The target is a response regulator from Enterobacterales, possibly just one domain of the protein: MALLDDDANITESLKEILSNDYYQVDTYDNLKKLTQAVATNPYDAYVLDWIIGDETSFKLVKAIRSSKNKNAMIIVLTGQLSGIKDDEIVKSIHDYDIVGPYEKPIKSGIIKSNIEKYFAR

The starting design is an 82-residue minibinder: SILEDYVKRIKEKLEKYKENRNTPDGEKIKEELNKLLAEFIKLIFERADKMSPDSDNDKLYRKLVEAYRFAREVKKEVKRLQ

Computed backbone of the complex, before any changes:
């Protein structure tokens, strides 16, 4: 699983909460590094903050869907649920099969239940 | 409440940073403020972890969302100031 957020406090907290004996949690703070990882060693699951700096994660969502693991679970987070009318996130929900968007702080049960549903039975 | 205590402490430290940001003490105050913010965000996410996925309208969850938003605004203000 990969976590992407430019705030290390978030990625460190979520990594601690989500880490267990069954899957590894890797953290990323910029789009370029995770995009490079997707090209070489794609993950089975992604938790992506929608806004990273002055960009969105839309390019990354497209890259994941073109990767070796094109059916990976993708969850999108937002700092603000109201006002999410960005054409890119609407398109990502419809065309690219994302889960969310969810407000921060995310209730980690949402992540855990989607992992169980997607990868177990 | 512990969330209110963190908010008060963060506000106080932010004001001290604003007063001292152009002095040698500014860097130490900023480091202390960033540590408080990290602790606060960790607490916020830990409490959200204990909440049901269907609790979007729960008063406690809405307080956690507001607390997180406050922490983010303080981080933005520190970045704007230096």
């Amino acid at each position: 699983m990969a976590l992407l957020d430019d705030d290390a406090n978030i990625t460190e907290s979520l990594k601690e909460i989500l880490s267990n004996d069954y899957y590894q949690v890797d953290t990323y703070d910029n789009l370029k590094k995770l995009t490079q990882a997707v090209a070489t060693n794609p993950y089975d699951a992604y938790v992506l903050d929608w806004i990273i700096g002055d960009e969105t994660s839309f390019k990354l969502v497209k890259a994941i869907r073109s990767s070796k693991n094109k059916n990976a679970m993708i969850i999108v987070l937002t700092g603000q649920l109201s006002g999410i009318k960005d054409d890119e996130i609407v398109k990502s929900i419809h065309d690219y099969d994302i889960v969310g968007p969810y407000e921060k702080p995310i209730k980690s049960g949402i992540i855990k239940s989607n992992i169980e549903k997607y990868f177990a039975r | 409440s512990i969330l209110e205590d963190y908010v008060k402490r963060i506000k106080e430290k932010l004001e001290k940073y604003k007063e001292n940001r152009n002095t040698p003490d500014g860097e130490k105050i900023k480091e202390e403020l960033n540590k408080l913010l990290a602790e606060f965000i960790k607490l916020i996410f830990e409490r959200a972890d204990k909440m049901s996925p269907d609790s979007d309208n729960d008063k406690l969850y809405r307080k956690l969302v507001e607390a997180y938003r406050f922490a983010r605004e303080v981080k933005k203000e520190v970045k704007r100031l230096q």

The site on the target combines a helical face, running from N9 to I17, with the loop from E103 to K107 and the start of the following helix. Its middle is nonpolar, formed by I10, L14 and P105, while charged residues such as D7, E16, E103, K107 and K112 line the rim. The binder covers it with helices 2 and 3 and the loop between them.

Nothing here was measured: every structure and every effect on binding is a computational prediction. Each variant is built on the baseline, meaning the best design so far, and compared with it.

## Variant 1: M51D

With M51D, computed binding goes down sharply. The binder's M51 sits in the connecting loop and rests against the target's K107, and with aspartate there the complex can no longer be placed reliably.

An acid beside a lysine looks attractive, but lysine has a long hydrocarbon stem beneath its charge. Methionine can cover that stem, which a short, charged side chain probably cannot. The binder's D56 also already supplies K107 with a salt bridge.

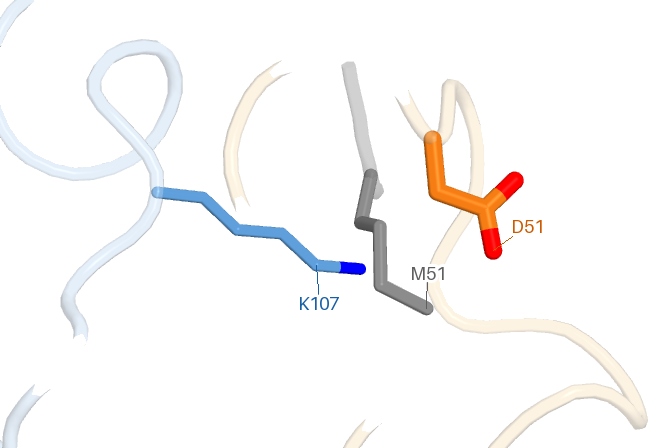
M51D beside the target's K107, with the old side chain in gray, the new one in orange and target residues in blue. Throughout, dashed lines are the polar contacts of just the one model drawn; the discussion ignores those that don't recur across predictions.

## Variant 2: A48S

Predicted binding is much weaker with A48S. In the baseline, A48 on binder helix 2 lies against the ring of the target's P105; the serine variant has no dependable docking arrangement. Serine adds only a hydroxyl, but that group is costly to bury without a hydrogen-bond partner, and a proline ring offers none. Serine also favors a helix less than alanine does, so either effect could contribute.

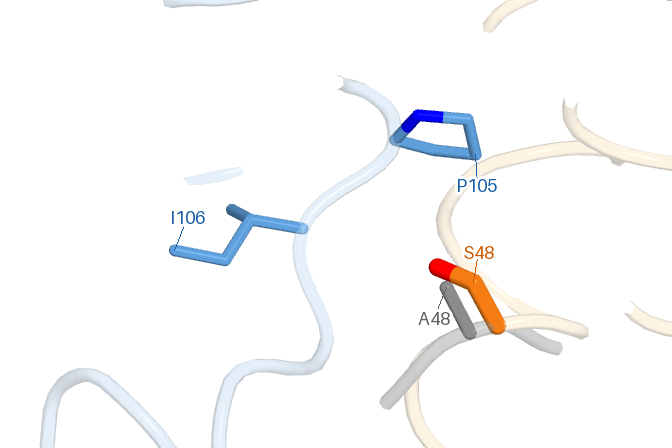
A48S with the target's P105 and I106.

## Variant 3: I41A

I41A leaves computed binding about the same. The binder's I41, on helix 2, touches the target's N9, and alanine still does. Elsewhere, the binder's V65 meets the target's E103 and its R72 pairs with the target's D6. The bulk of isoleucine seems to add little against this polar edge, but the swap brings no clear gain and is not kept.

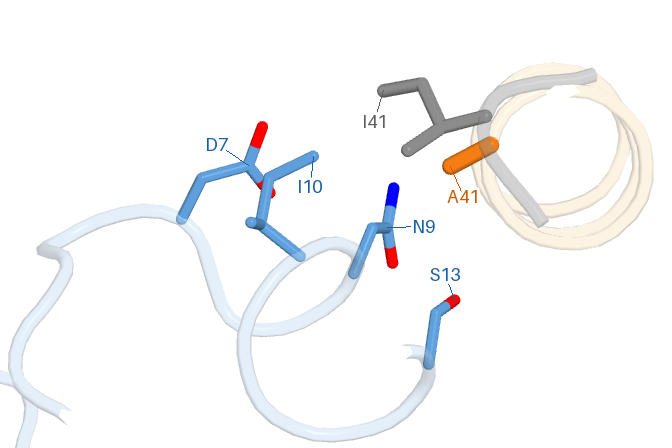
I41A with the target's D7, N9, I10 and S13.

## Variant 4: P53K

The P53K variant is predicted to bind worse. P53, in the binder's loop, makes a backbone hydrogen bond to the target's K107 and nestles against G109 and I110. With lysine, the binding geometry becomes uncertain. Proline may hold the loop in a useful shape, whereas lysine loosens it and brings positive charge to a lysine-rich part of the target.

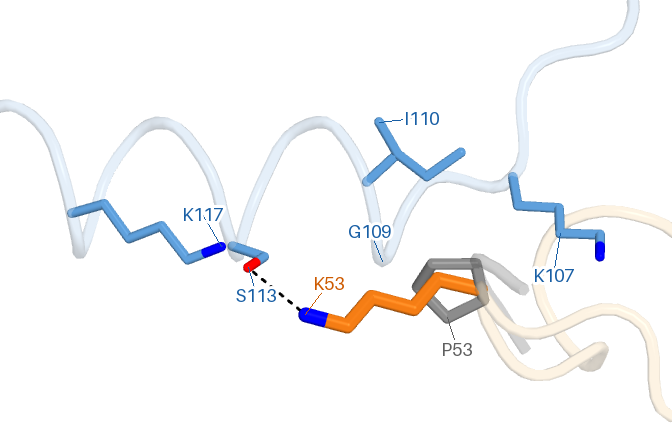
P53K with the target's K107, G109, I110, S113 and K117.

## Variant 5: S55W

The modelled interface deteriorates with S55W. The binder's S55, also in the loop, only grazes the target's K107, and the tryptophan variant yields no trustworthy complex. A light contact does not always mean there is room to fill: the large indole ring may crowd the loop residues already gathered around K107.

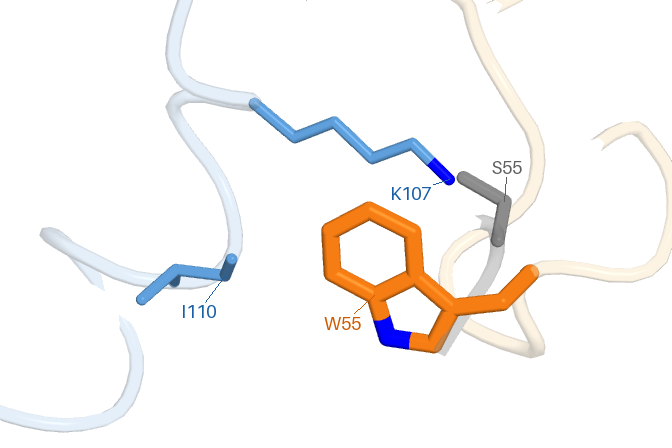
S55W near the target's K107 and I110.

## Variant 6: A48M

Computed binding goes down with A48M. Where the binder's alanine touches only the target's P105, methionine also reaches I106 and K107. However, Y61 on binder helix 3 loses both its contact with P105 and its hydrogen bond to that residue's backbone, and R62 loses its salt bridge to the target's E103. The long side chain may make its own contacts at the expense of its neighbors' fit.

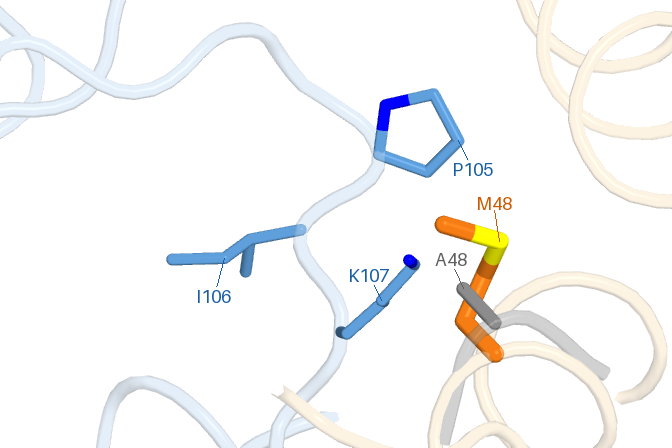
A48M with the target's P105, I106 and K107.

## Variant 7: A38Y

A38Y makes predicted binding weaker. On binder helix 2, A38 only brushes the target's N9, while tyrosine leans fully against it. The binder's Y61 gains a hydrogen bond to the backbone of the target's E103, and V65 meets P105, but the salt bridge from the binder's D49 to the target's K112 disappears. A large ring at this edge may shift the helix, though these mixed changes do not clearly explain the result.

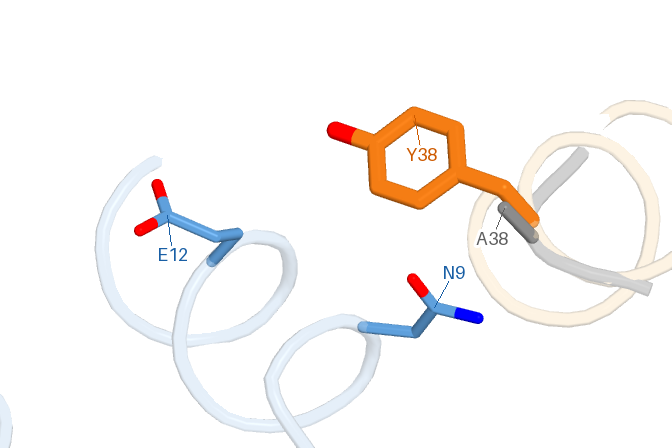
A38Y with the target's N9 and E12.

## Variant 8: Y61R

Y61R is predicted to bind far worse. From helix 3, the binder's Y61 lies against the target's P105 and K107 and hydrogen-bonds to the backbone of P105. With arginine, no reliable bound structure emerges. Arginine can donate hydrogen bonds too, but it probably replaces the aromatic surface poorly, and it puts a positive charge near the target's K104 and K107.

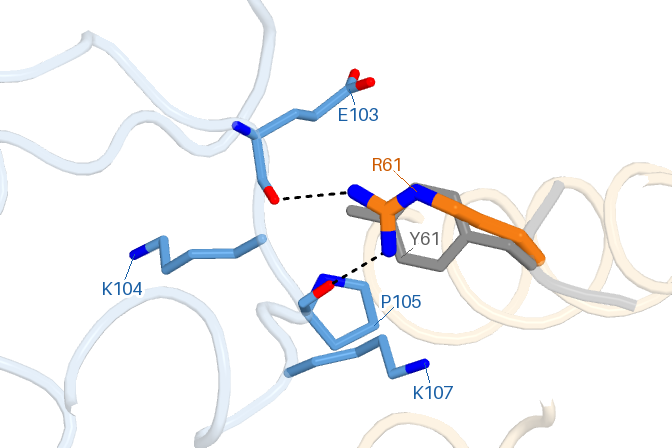
Y61R with the target's E103, K104, P105 and K107.

## Variant 9: R62H/R69Q

Together, R62H/R69Q bring computed binding down. Both arginines are on binder helix 3: R62 forms a salt bridge with the target's E103, and R69 skims G79, Q80 and E103. The variant's placement on the target is unresolved. Removing positive charge near a glutamate is a plausible cause, but the effects of the two swaps cannot be separated.

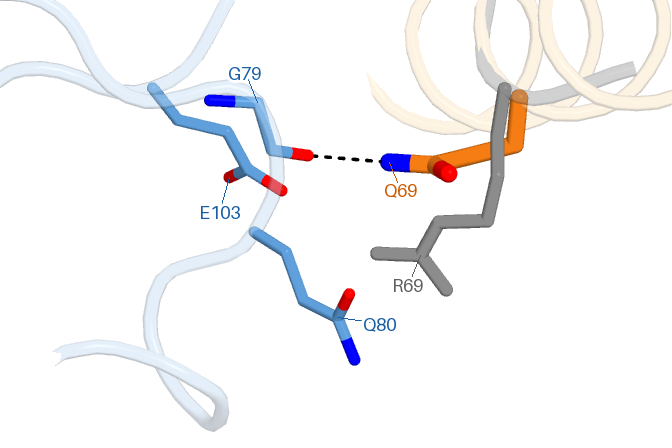
The R69Q swap with the target's G79, Q80 and E103.

## Variant 10: A48P/P53A

The modelled interface deteriorates badly with A48P/P53A. In the baseline, the binder's A48 meets the target's P105, and its P53 meets K107, G109 and I110; the variant has no convincing docked form. Proline lacks the amide hydrogen needed within a helix, so it may distort helix 2, while alanine may make the loop floppier. Either swap, or both, could be responsible.

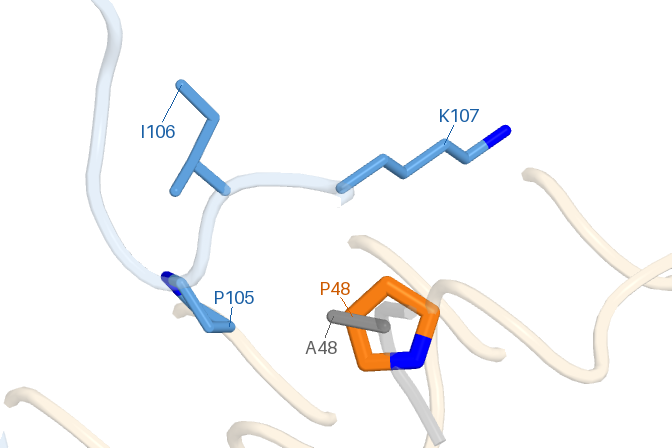
The A48P swap with the target's P105, I106 and K107.

## Variant 11: K42F

Predicted binding is stronger with K42F. The binder's K42, on helix 2, forms a salt bridge with the target's E16. Phenylalanine gives that up and spreads across S13, E16 and I17. An exposed salt bridge is often worth little because water competes for both charges, so covering this helical surface with a ring may be the better trade.

Other contacts adjust as well. The binder's E46 is no longer close to the like charge of E16, V65 meets the target's E103 and P105, and Y61 hydrogen-bonds to the E103 backbone, although P53 leaves G109. This variant becomes the baseline.

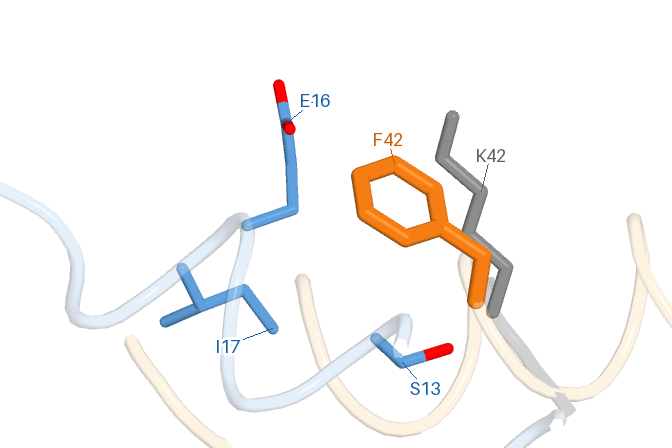
K42F with the target's S13, E16 and I17.

## Variant 12: F42L/R62I

Computed binding drops steeply with F42L/R62I. The swaps remove the binder's ring over the target's S13, E16 and I17, along with its helix 3 salt bridge to E103, and the complex is left poorly defined. Leucine may cover less of the helical face, and isoleucine cannot pair with an acid. Their shares of the loss are unknown, so this does not establish that position 42 must be aromatic.

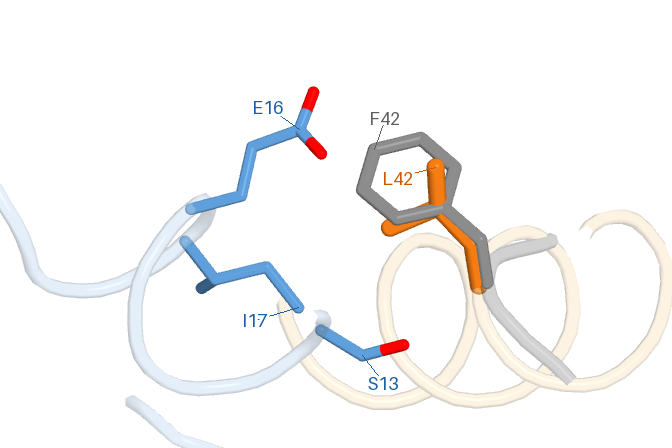
The F42L swap with the target's S13, E16 and I17.

## Variant 13: S55N/L64S

S55N/L64S makes predicted binding much weaker. In the binder's loop, N55 makes a backbone hydrogen bond to the target's K107, which serine only grazed. S52 gains such a bond too, while P53 loses its own and parts from I110. On helix 3, position 64 stays at the fringe of the target's P105 as either leucine or serine, and V65 loses touch with E103.

These exchanges hardly explain so large a loss. L64 may support the binder's own core, but neither swap is tested alone.

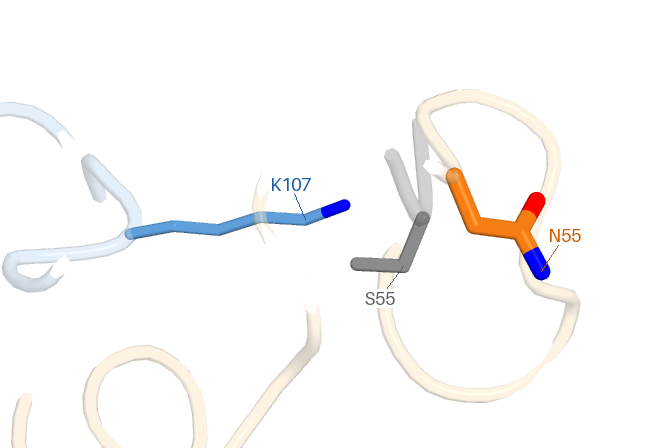
The S55N swap beside the target's K107.

## Variant 14: A48L/Y68F

The modelled interface improves with A48L/Y68F. On binder helix 2, leucine touches the target's P105 and K107, as alanine does in the current baseline, but offers more nonpolar surface. On helix 3, phenylalanine keeps tyrosine's contacts with the target's I10, K104 and P105 while shedding the hydroxyl.

The binder's F45 gains contact with the target's S13, and P53 returns to G109. Against that, I44 leaves P105, Y61 loses its hydrogen bonds to the target backbone, and R72 comes near the like-charged K104. A snugger nonpolar fit around P105 may outweigh these costs, though neither swap can claim the gain alone. Both are carried forward.

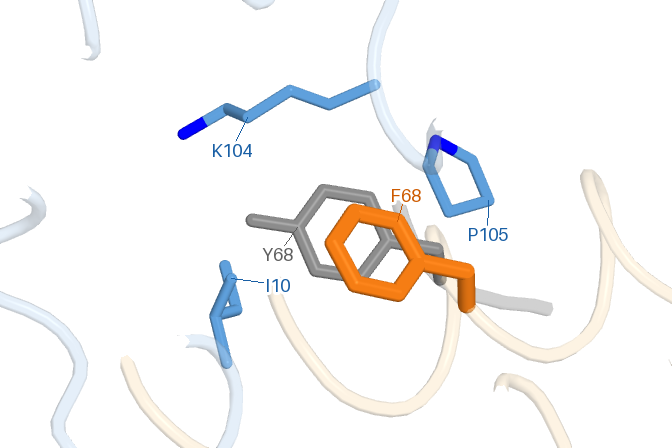
The Y68F swap with the target's I10, K104 and P105.

## Variant 15: E46P

With E46P, the design is predicted to bind far worse. The binder's E46 makes only glancing contact with the target's I17, yet the proline variant cannot be docked with any certainty. The likely problem is the backbone: a proline here would disrupt helix 2 among the residues that face the target, including F42, F45 and D49.

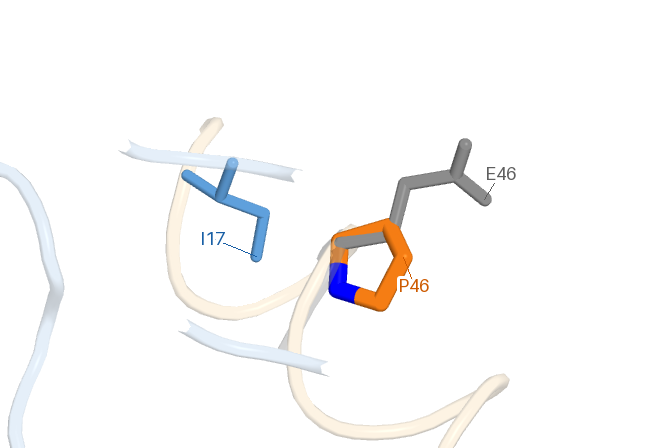
E46P near the target's I17.

## Variant 16: L48V

L48V sends computed binding down a long way. The binder's valine still touches the target's P105 and K107. Some earlier contacts even return, with I44 against P105, Y61 bonded to its backbone and R62 paired with E103, while F42 loses the target's I17.

The contacts alone do not account for the size of the drop. Valine is shorter than leucine and branches next to the backbone, so it may both fill the space less well and suit the helix less. The baseline keeps leucine.

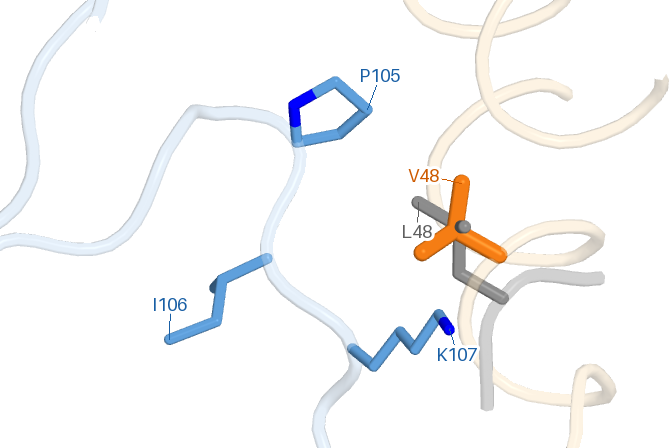
L48V with the target's P105, I106 and K107.

## Variant 17: F45Y

Computed binding goes up with F45Y. This ring on binder helix 2 sits at the center of the site, touching the target's I10, S13, L14 and P105 both before and after the swap. No hydrogen bond to the target appears for the new hydroxyl, and the only other change, the binder's D49 approaching the target's like-charged D21, would not be expected to help. The contacts leave the gain unexplained, but the swap is kept.

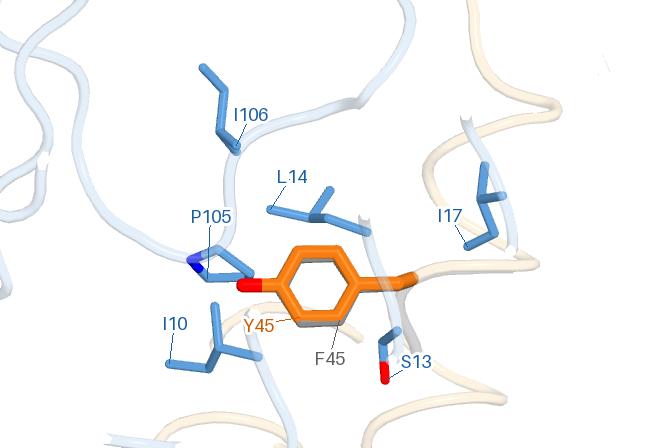
F45Y with the target's I10, S13, L14, I17, P105 and I106.

## The final design

The best design carries K42F/F45Y/A48L/Y68F. It is predicted to bind far better than the start, and its interface is modelled with confidence.

Its sequence is: SILEDYVKRIKEKLEKYKENRNTPDGEKIKEELNKLLAEFIFLIYERLDKMSPDSDNDKLYRKLVEAFRFAREVKKEVKRLQ

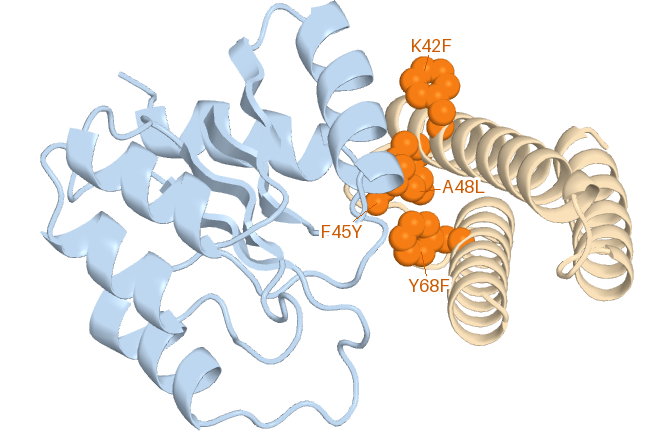
The whole final complex, with the target in pale blue, the binder in pale orange and the side chains that differ from the start as orange spheres.

## What this target wants

The predictions favor a nonpolar, largely aromatic center. The binder's Y45 covers the target's I10, S13, L14 and P105, F42 extends that cover to E16 and I17, and L48 and F68 flank P105. Position 48 is selective: leucine fares much better than valine, and serine and methionine both fall short of alanine.

Around the target's K107, the models favor keeping the binder's M51 and Y61 against the lysine, D56 paired with its charge, and proline at 53. In the final model, the binder's S52 and S55 add hydrogen bonds to K107. Complementary charges complete the rim, with the binder's D49 facing the target's K112, R69 facing E103, and R72 and K75 facing D7. Position 41 tolerates a smaller side chain.

The predictions argue against charged replacements at binder positions 51, 53 and 61, large rings at 38 and 55, and proline within helix 2. They reward a close nonpolar fit over the middle of the site, even at the price of a salt bridge on its edge.